# Exploring a minibinder for tubulin-specific chaperone A

The target is tubulin-specific chaperone A from Coemansia.

Target sequence: MASKTAWSPEALKRSLKIKASAVKRLVKDKAVYMTELKEQQQRIENMRAQQGVHEADIRKQNEVLEETLQMIPHIERRIKDSTKDLENLLLTVKVELGSSQEFADAKAAIQEAKNALPEDTTAAEAEDDAATADVVA

Starting binder: MRRRRRLRRSFYRLLRRYLRRKRRFLREEIAEVGDDDDDIELIIAIMLEELFDFAAFLLRRAR

Co-folded model of the target and the binder:
């Protein structure tokens, strides 16, 4: 079973499609959290500019802000892991499917993910992503 | 200790937002792949793994 499924071009194309979609979903998820973060920051700023707002209400909004802030690194880790999984699949199928639309779409999804991640705080992390993307057999 | 109340309230807020996004994405994925059982199974497996990883994040946050 595994050998026939693993060799089937249709099964490999499906895996590419599904994993690429998962990467793109996570990227959209991060974009939504980033938007919510900015909206929450604006809400807190507006509340501070008004007199008579209870400090307890502002503290509650800061708790929500911190929750959203903590989701950002979590979702970024998920994007990185999902992207590496898709990159590994691309390497596995490059010979058989390198000309396929599904392969091209998966590469585009990886690029979207890299664009959505921070440039990195250190060269070591950027090194890890860039060095292994196309060079390794 | 009020850890249980705070965890429950924060858990609900984060989980509700997370599930709403995943429900939307699941709907989009199924519409794209149609009736293929193998594709649906893979999509569900990926989302379950993401859910468990999210749950681990919530538990870690509660510490």
């Amino acid at each position: 079973m595994a050998s026939k499924t693993a060799w089937s071009p249709e099964a490999l194309k499906r895996s590419l499609k599904i994993k690429a979609s998962a990467v793109k979903r996570l990227v959209k998820d991060k974009a939504v959290y980033m938007t919510e973060l900015k909206e929450q920051q604006q809400r807190i700023e507006n509340m501070r500019a008004q007199q008579g707002v209870h400090e307890a209400d502002i503290r509650k909004q800061n708790e929500v802000l911190e929750e959203t802030l903590q989701m950002i690194p979590h979702i970024e880790r998920r994007i990185k892991d999902s992207t590496k999984d898709l990159e590994n699949l691309l390497l596995t199928v490059k010979v058989e499917l390198g000309s396929s639309q599904e392969f091209a779409d998966a590469k585009a999804a990886i690029q979207e993910a890299k664009n959505a991640l921070p440039e990195d705080t250190t060269a070591a992390e950027a090194e890890d992503d860039a060095a292994t993307a196309d060079v390794v057999a | 200790m009020r850890r249980r109340r705070r965890l429950r309230r924060s858990f609900y807020r984060l989980l509700r937002r997370y599930l709403r996004r995943k429900r939307r994405f699941l709907r989009e994925e199924i519409a794209e792949v149609g009736d293929d059982d193998d594709d649906i199974e893979l999509i569900i497996a990926i989302m379950l793994e993401e859910l468990f990883d999210f749950a681990a994040f919530l538990l870690r946050r509660a510490r």

All structures and binding changes here come from a computer model, and none has been measured.

## 1. Y18F, L42W and F54Y

Q: Binder Y18 grazes target Y33, while the binder's second helix sets L42 against target S15 and I18, and F54 against target M71. Going by predicted binding, would I regret ordering Y18F, L42W and F54Y together?

A: Probably; predicted binding gets far worse, and no reliable complex emerges. Tryptophan may crowd its site, but the replacements can't be judged separately. The starting design remains the parent, our best so far.

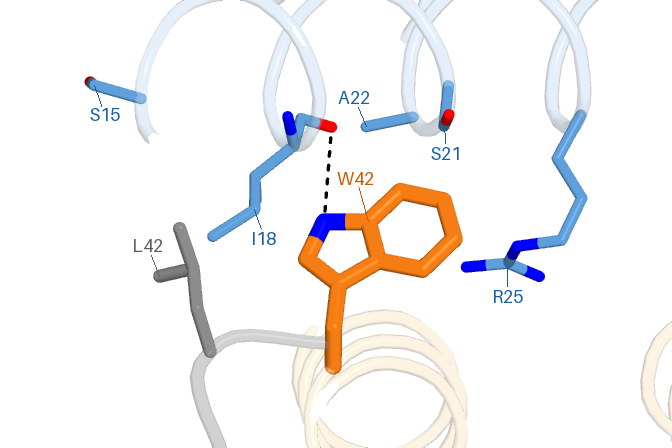
L42W near target S15, I18 and A22, with the old side chain gray, the new one orange and target residues blue. Each close-up shows one of several predicted models, with close polar atoms joined by dashes; only those that persist from model to model count as bonds in the text.

## 2. E29H and D39I

Q: Binder E29 hydrogen-bonds to target S21 and forms a salt bridge with target R25. Binder D39 touches target I18 and pairs with target R14. Where does the E29H, D39I mutant land relative to the parent?

A: On par in predicted binding, so the parent stays. H29 keeps the S21 bond and meets target I18, while I39 touches only target R14. Both salt bridges vanish, perhaps offset by new contacts, including one between binder E41 and target K4.

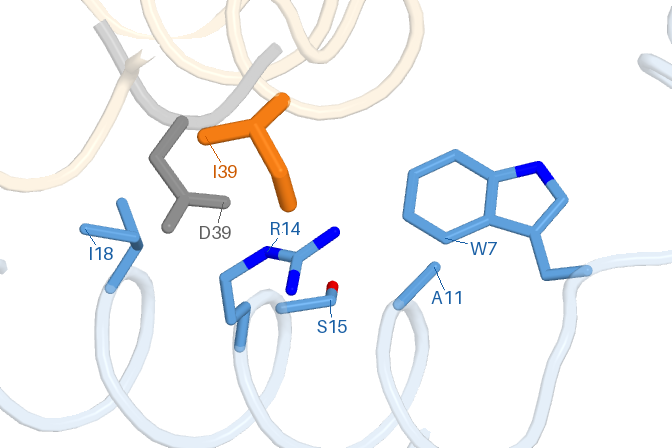
D39I beside target R14, S15 and I18.

## 3. R17K

Q: In the binder's first helix, R17 pairs with target E36 and hydrogen-bonds to target T68. Does R17K retain less predicted affinity than the parent?

A: Yes, it retains less and is dropped. Lysine keeps the salt bridge but loses the hydrogen bond. In this parent, arginine's longer, branched tip seems better at reaching both partners.

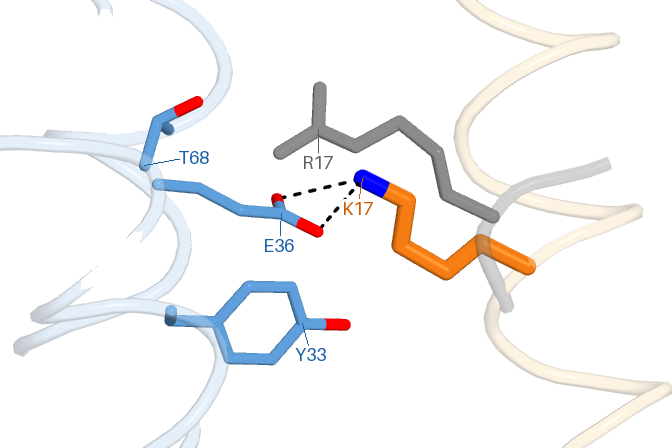
R17K with target Y33, E36 and T68.

## 4. F57H

Q: Binder F57, in the second helix, lies against target Q70, M71 and H74. What is the modelled effect of F57H?

A: Unfavourable: binding suffers, and phenylalanine stays. Histidine holds only target H74, probably because its smaller, more polar ring covers this patch poorly.

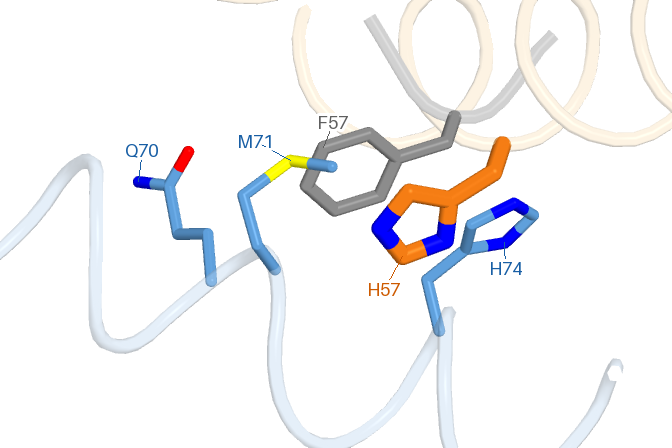
F57H facing target Q70, M71 and H74.

## 5. I46M

Q: Binder I46, also in the second helix, only brushes target I18, A22 and R25. What binding outcome is expected for I46M?

A: Likely impaired, so isoleucine stays. Methionine settles against target I18 and K19, so the contacts don't explain the loss.

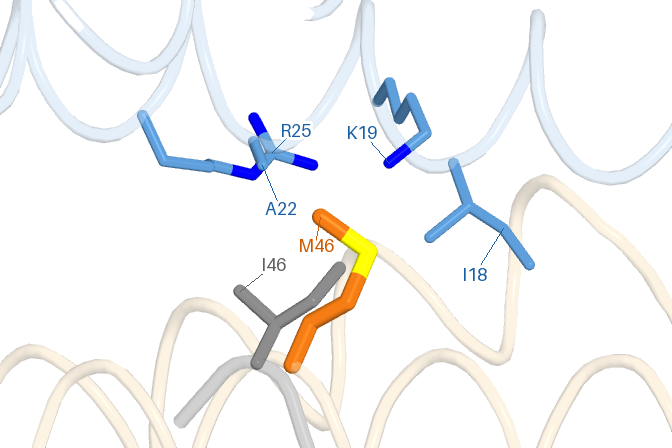
I46M among target I18, K19, A22 and R25.

## 6. R17V

Q: Binder R17 still links target E36 and T68. How would R17V change the predicted interaction?

A: It would weaken it, and the parent stands. The model finds no convincing arrangement. Short, uncharged valine presumably can't reach either partner.

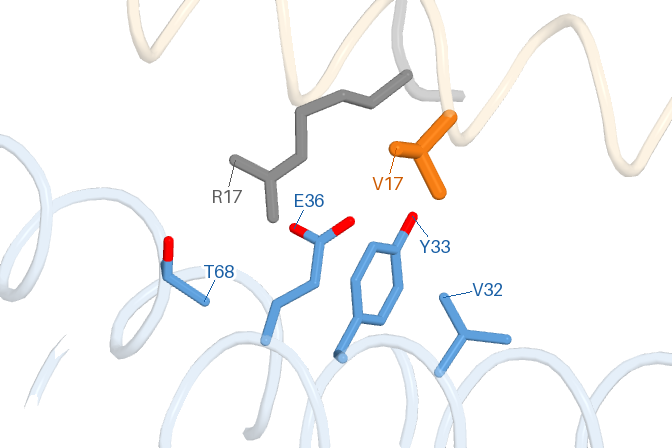
R17V near target Y33, E36 and T68.

## 7. R21F

Q: Binder R21, in the first helix, rests against target V32 and forms a salt bridge with target D29. On the predictions, is R21F an order I'd regret?

A: Probably; modelled binding falls sharply, and the mutant is discarded. There is no trustworthy complex to inspect, but a bulky, nonpolar ring may fit badly beside the acidic D29.

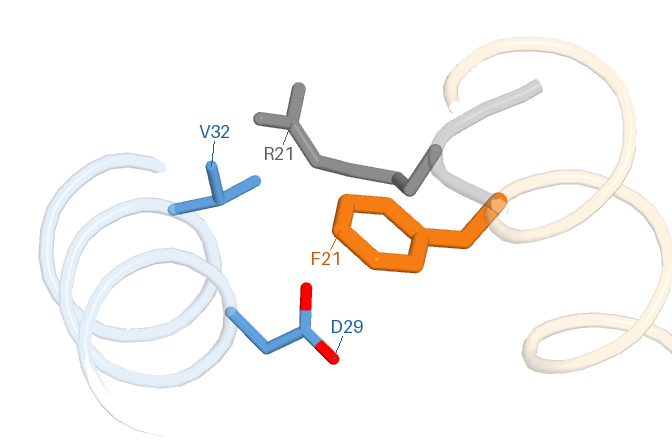
R21F next to target D29 and V32.

## 8. F25W

Q: Binder F25, further along that helix, leans on target R25 and D29. Where does F25W land against the parent?

A: Above it in predicted binding, making this the new parent. Tryptophan lies against target A22 and R25, and its broader ring plausibly covers the small alanine and the arginine's stem better. Elsewhere, binder V33 meets target I18 and binder E50 pairs with target R78, though binder R21 leaves target V32.

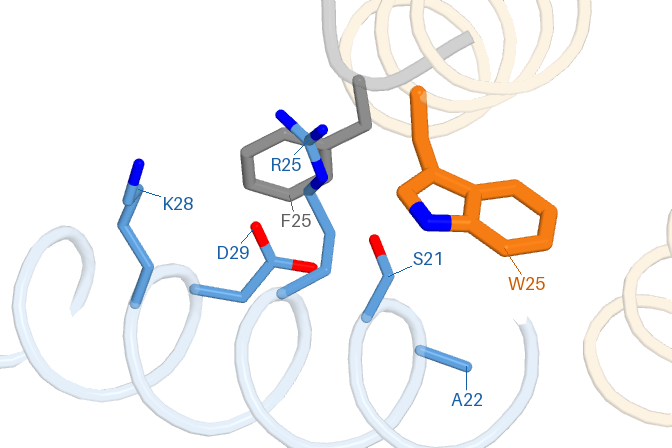
F25W with target S21, A22, R25 and D29.

## 9. L42Q

Q: Binder L42 now contacts target S15, I18 and K19. Is L42Q predicted to retain less affinity than the parent?

A: Yes, so it isn't kept. Glutamine hydrogen-bonds to target S15 and still touches I18, but loses K19. Binder R61 also loses its hydrogen bond to target Q70. A neutral amide may offer too little in exchange for leucine's packing.

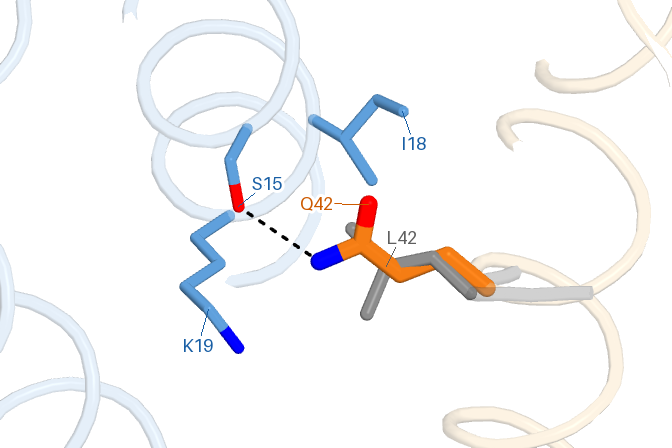
L42Q facing target S15, I18 and K19.

## 10. F54L

Q: Binder F54 sits against target M71 and H74. How would you characterise the computed effect of F54L?

A: Unfavourable: binding suffers, and the parent is unchanged. Leucine touches the same pair, but binder F57 loses target M71 and binder R13 loses its salt bridge to target E63. The larger ring may help position its neighbours.

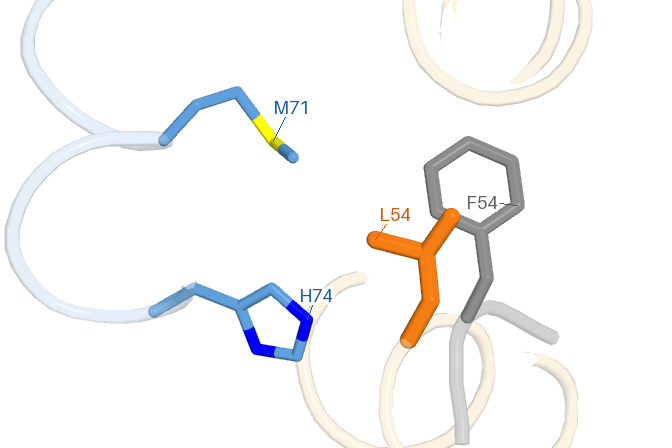
F54L beside target M71 and H74.

## 11. L14R and E49L

Q: Binder L14, in the first helix, nestles against target E67 and M71, while binder E49, in the second, skims target R78. What is the expected binding outcome of L14R with E49L?

A: Likely severely impaired, so neither is kept. No dependable complex is predicted. A charge pressed against methionine could be costly, though E49L may contribute too.

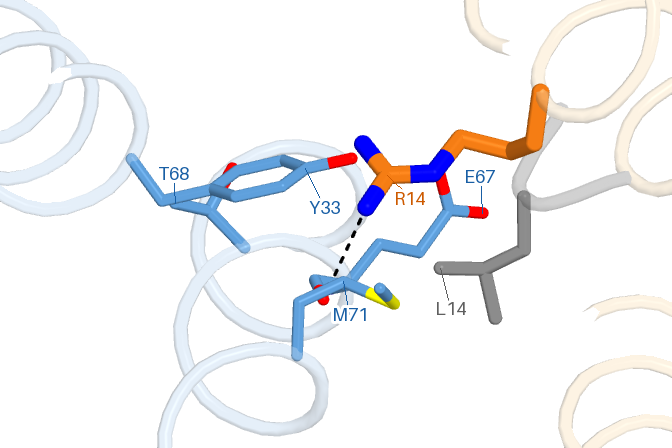
L14R near target E67, T68 and M71.

## 12. R17K, R21P and L42E

Q: Binder R17 holds target E36 and T68, binder R21 now engages target Y33 and E36, and binder L42 touches target S15, I18 and K19. How would R17K, R21P and L42E together change the modelled interaction?

A: They would strengthen it, and all three enter the parent. K17 keeps target E36, hydrogen-bonds with target Y33 through backbone, and touches both Y33 and M71. P21 rests on target D29. E42 hydrogen-bonds to target S15, stays against I18 and forms a salt bridge with K19, which glutamine couldn't do.

Binder Y18 also reaches target M71 and H74, while binder K22 loses its pairing with target D29. Proline often bends helices, so this one may have shifted. R17K alone hurt an earlier parent, which suggests context matters, but no single replacement can take the credit.

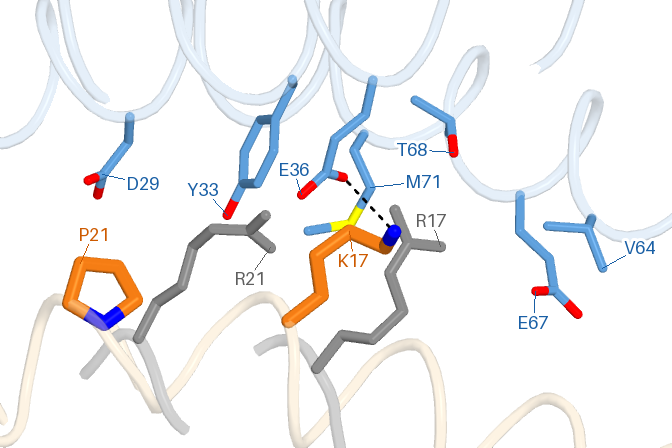
R17K and R21P with target D29, Y33, E36 and M71.

## 13. L14M and E32R

Q: Binder L14 contacts target E67 and M71, and binder E32 has only slight contact with target K17. Would the predictions make me regret ordering L14M with E32R?

A: No, predicted binding improves, and this becomes the parent. M14 keeps the same partners, and R32 lies against target K17 despite their like charges. Binder K22 regains target D29, and binder I46 meets target A22. Flexible methionine may let the helices settle, but the contacts don't reveal which replacement helps.

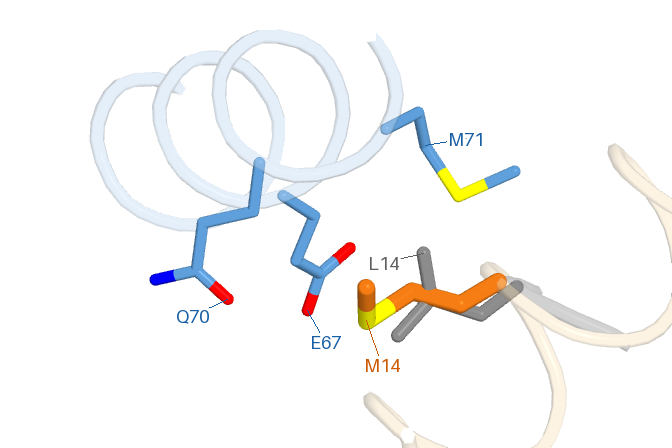
L14M against target E67, Q70 and M71.

## 14. R8L, D38E and E49R

Q: Binder R8 has no lasting target contact, binder D38 touches target K4, and binder E49 pairs with target R78 while close to the similarly charged D85. Where does the R8L, D38E, E49R mutant land?

A: Level with the parent in predicted binding, so it isn't adopted. L8 makes no lasting contact either, E38 moves to target A6, and R49 pairs with target D85 instead. Exchanging one salt bridge for another may be an even trade.

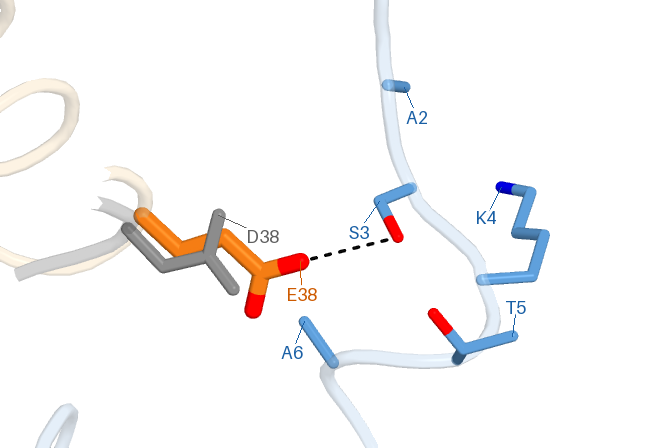
D38E beside target K4, T5 and A6.

## 15. I43F and E49Q

Q: Binder I43 presses against target I18, and binder E49 pairs with target R78. Does I43F with E49Q retain less predicted affinity?

A: Yes, and both are dropped. Neither new side chain holds a steady contact, and binder Y18 loses target M71 and H74. Binder K17 gains target E67 and T68, apparently too little to compensate.

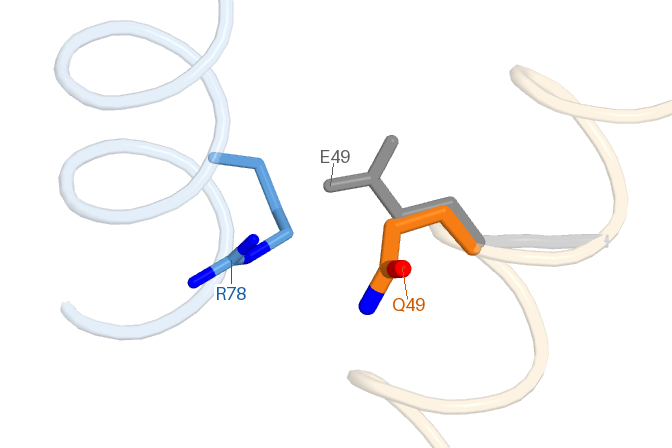
E49Q near target R78.

## 16. D38E and M47V

Q: Binder D38 touches target K4, while binder M47 has no consistent target partner. What is the computed effect of D38E with M47V?

A: Neutral: binding is about the same, and the parent stays. E38 just brushes target W7, and V47 remains out of contact. Both positions seem peripheral.

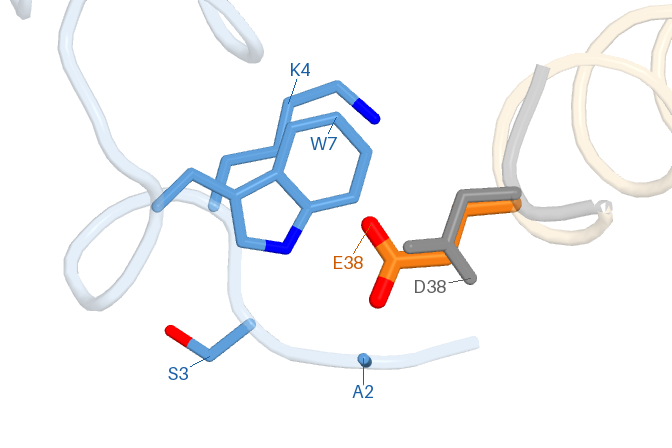
D38E near target S3, K4 and W7.

## What the predictions favor

The best design is mutant 13, carrying L14M, R17K, R21P, F25W, E32R and L42E. It is predicted to bind far better than the start, with a confidently modelled interface.

Final binder: MRRRRRLRRSFYRMLRKYLRPKRRWLREEIARVGDDDDDIEEIIAIMLEELFDFAAFLLRRAR

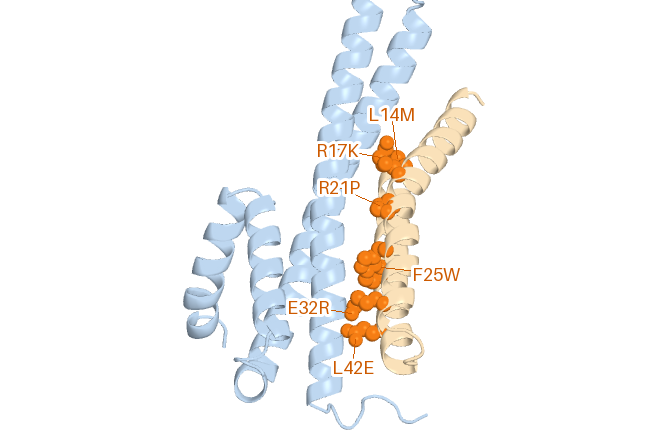
The final complex, with the target pale blue, the binder pale orange and side chains that differ from the start as orange spheres.

The predictions favor nonpolar and aromatic cover around target M71 and H74, supplied by binder M14, Y18, F54 and F57. They also favor tryptophan at binder 25, over target A22 and R25, and keeping isoleucine at binder 43 and 46, beside target I18 and A22.

Complementary charges surround these patches. Binder R13, K17 and K22 face the target's acidic E63, E67, E36 and D29. Binder D39, E42, E49 and D53 face its basic K4, R14, K19 and R78. The K17, P21 and E42 replacements are supported only as a set, as are M14 and R32.

The model argues against smaller side chains at binder 54 and 57, valine at 17, phenylalanine at 21, glutamine at 42 and methionine at 46. Tryptophan at binder 42 and arginine at 14 also deserve caution, though each was tried only alongside other replacements.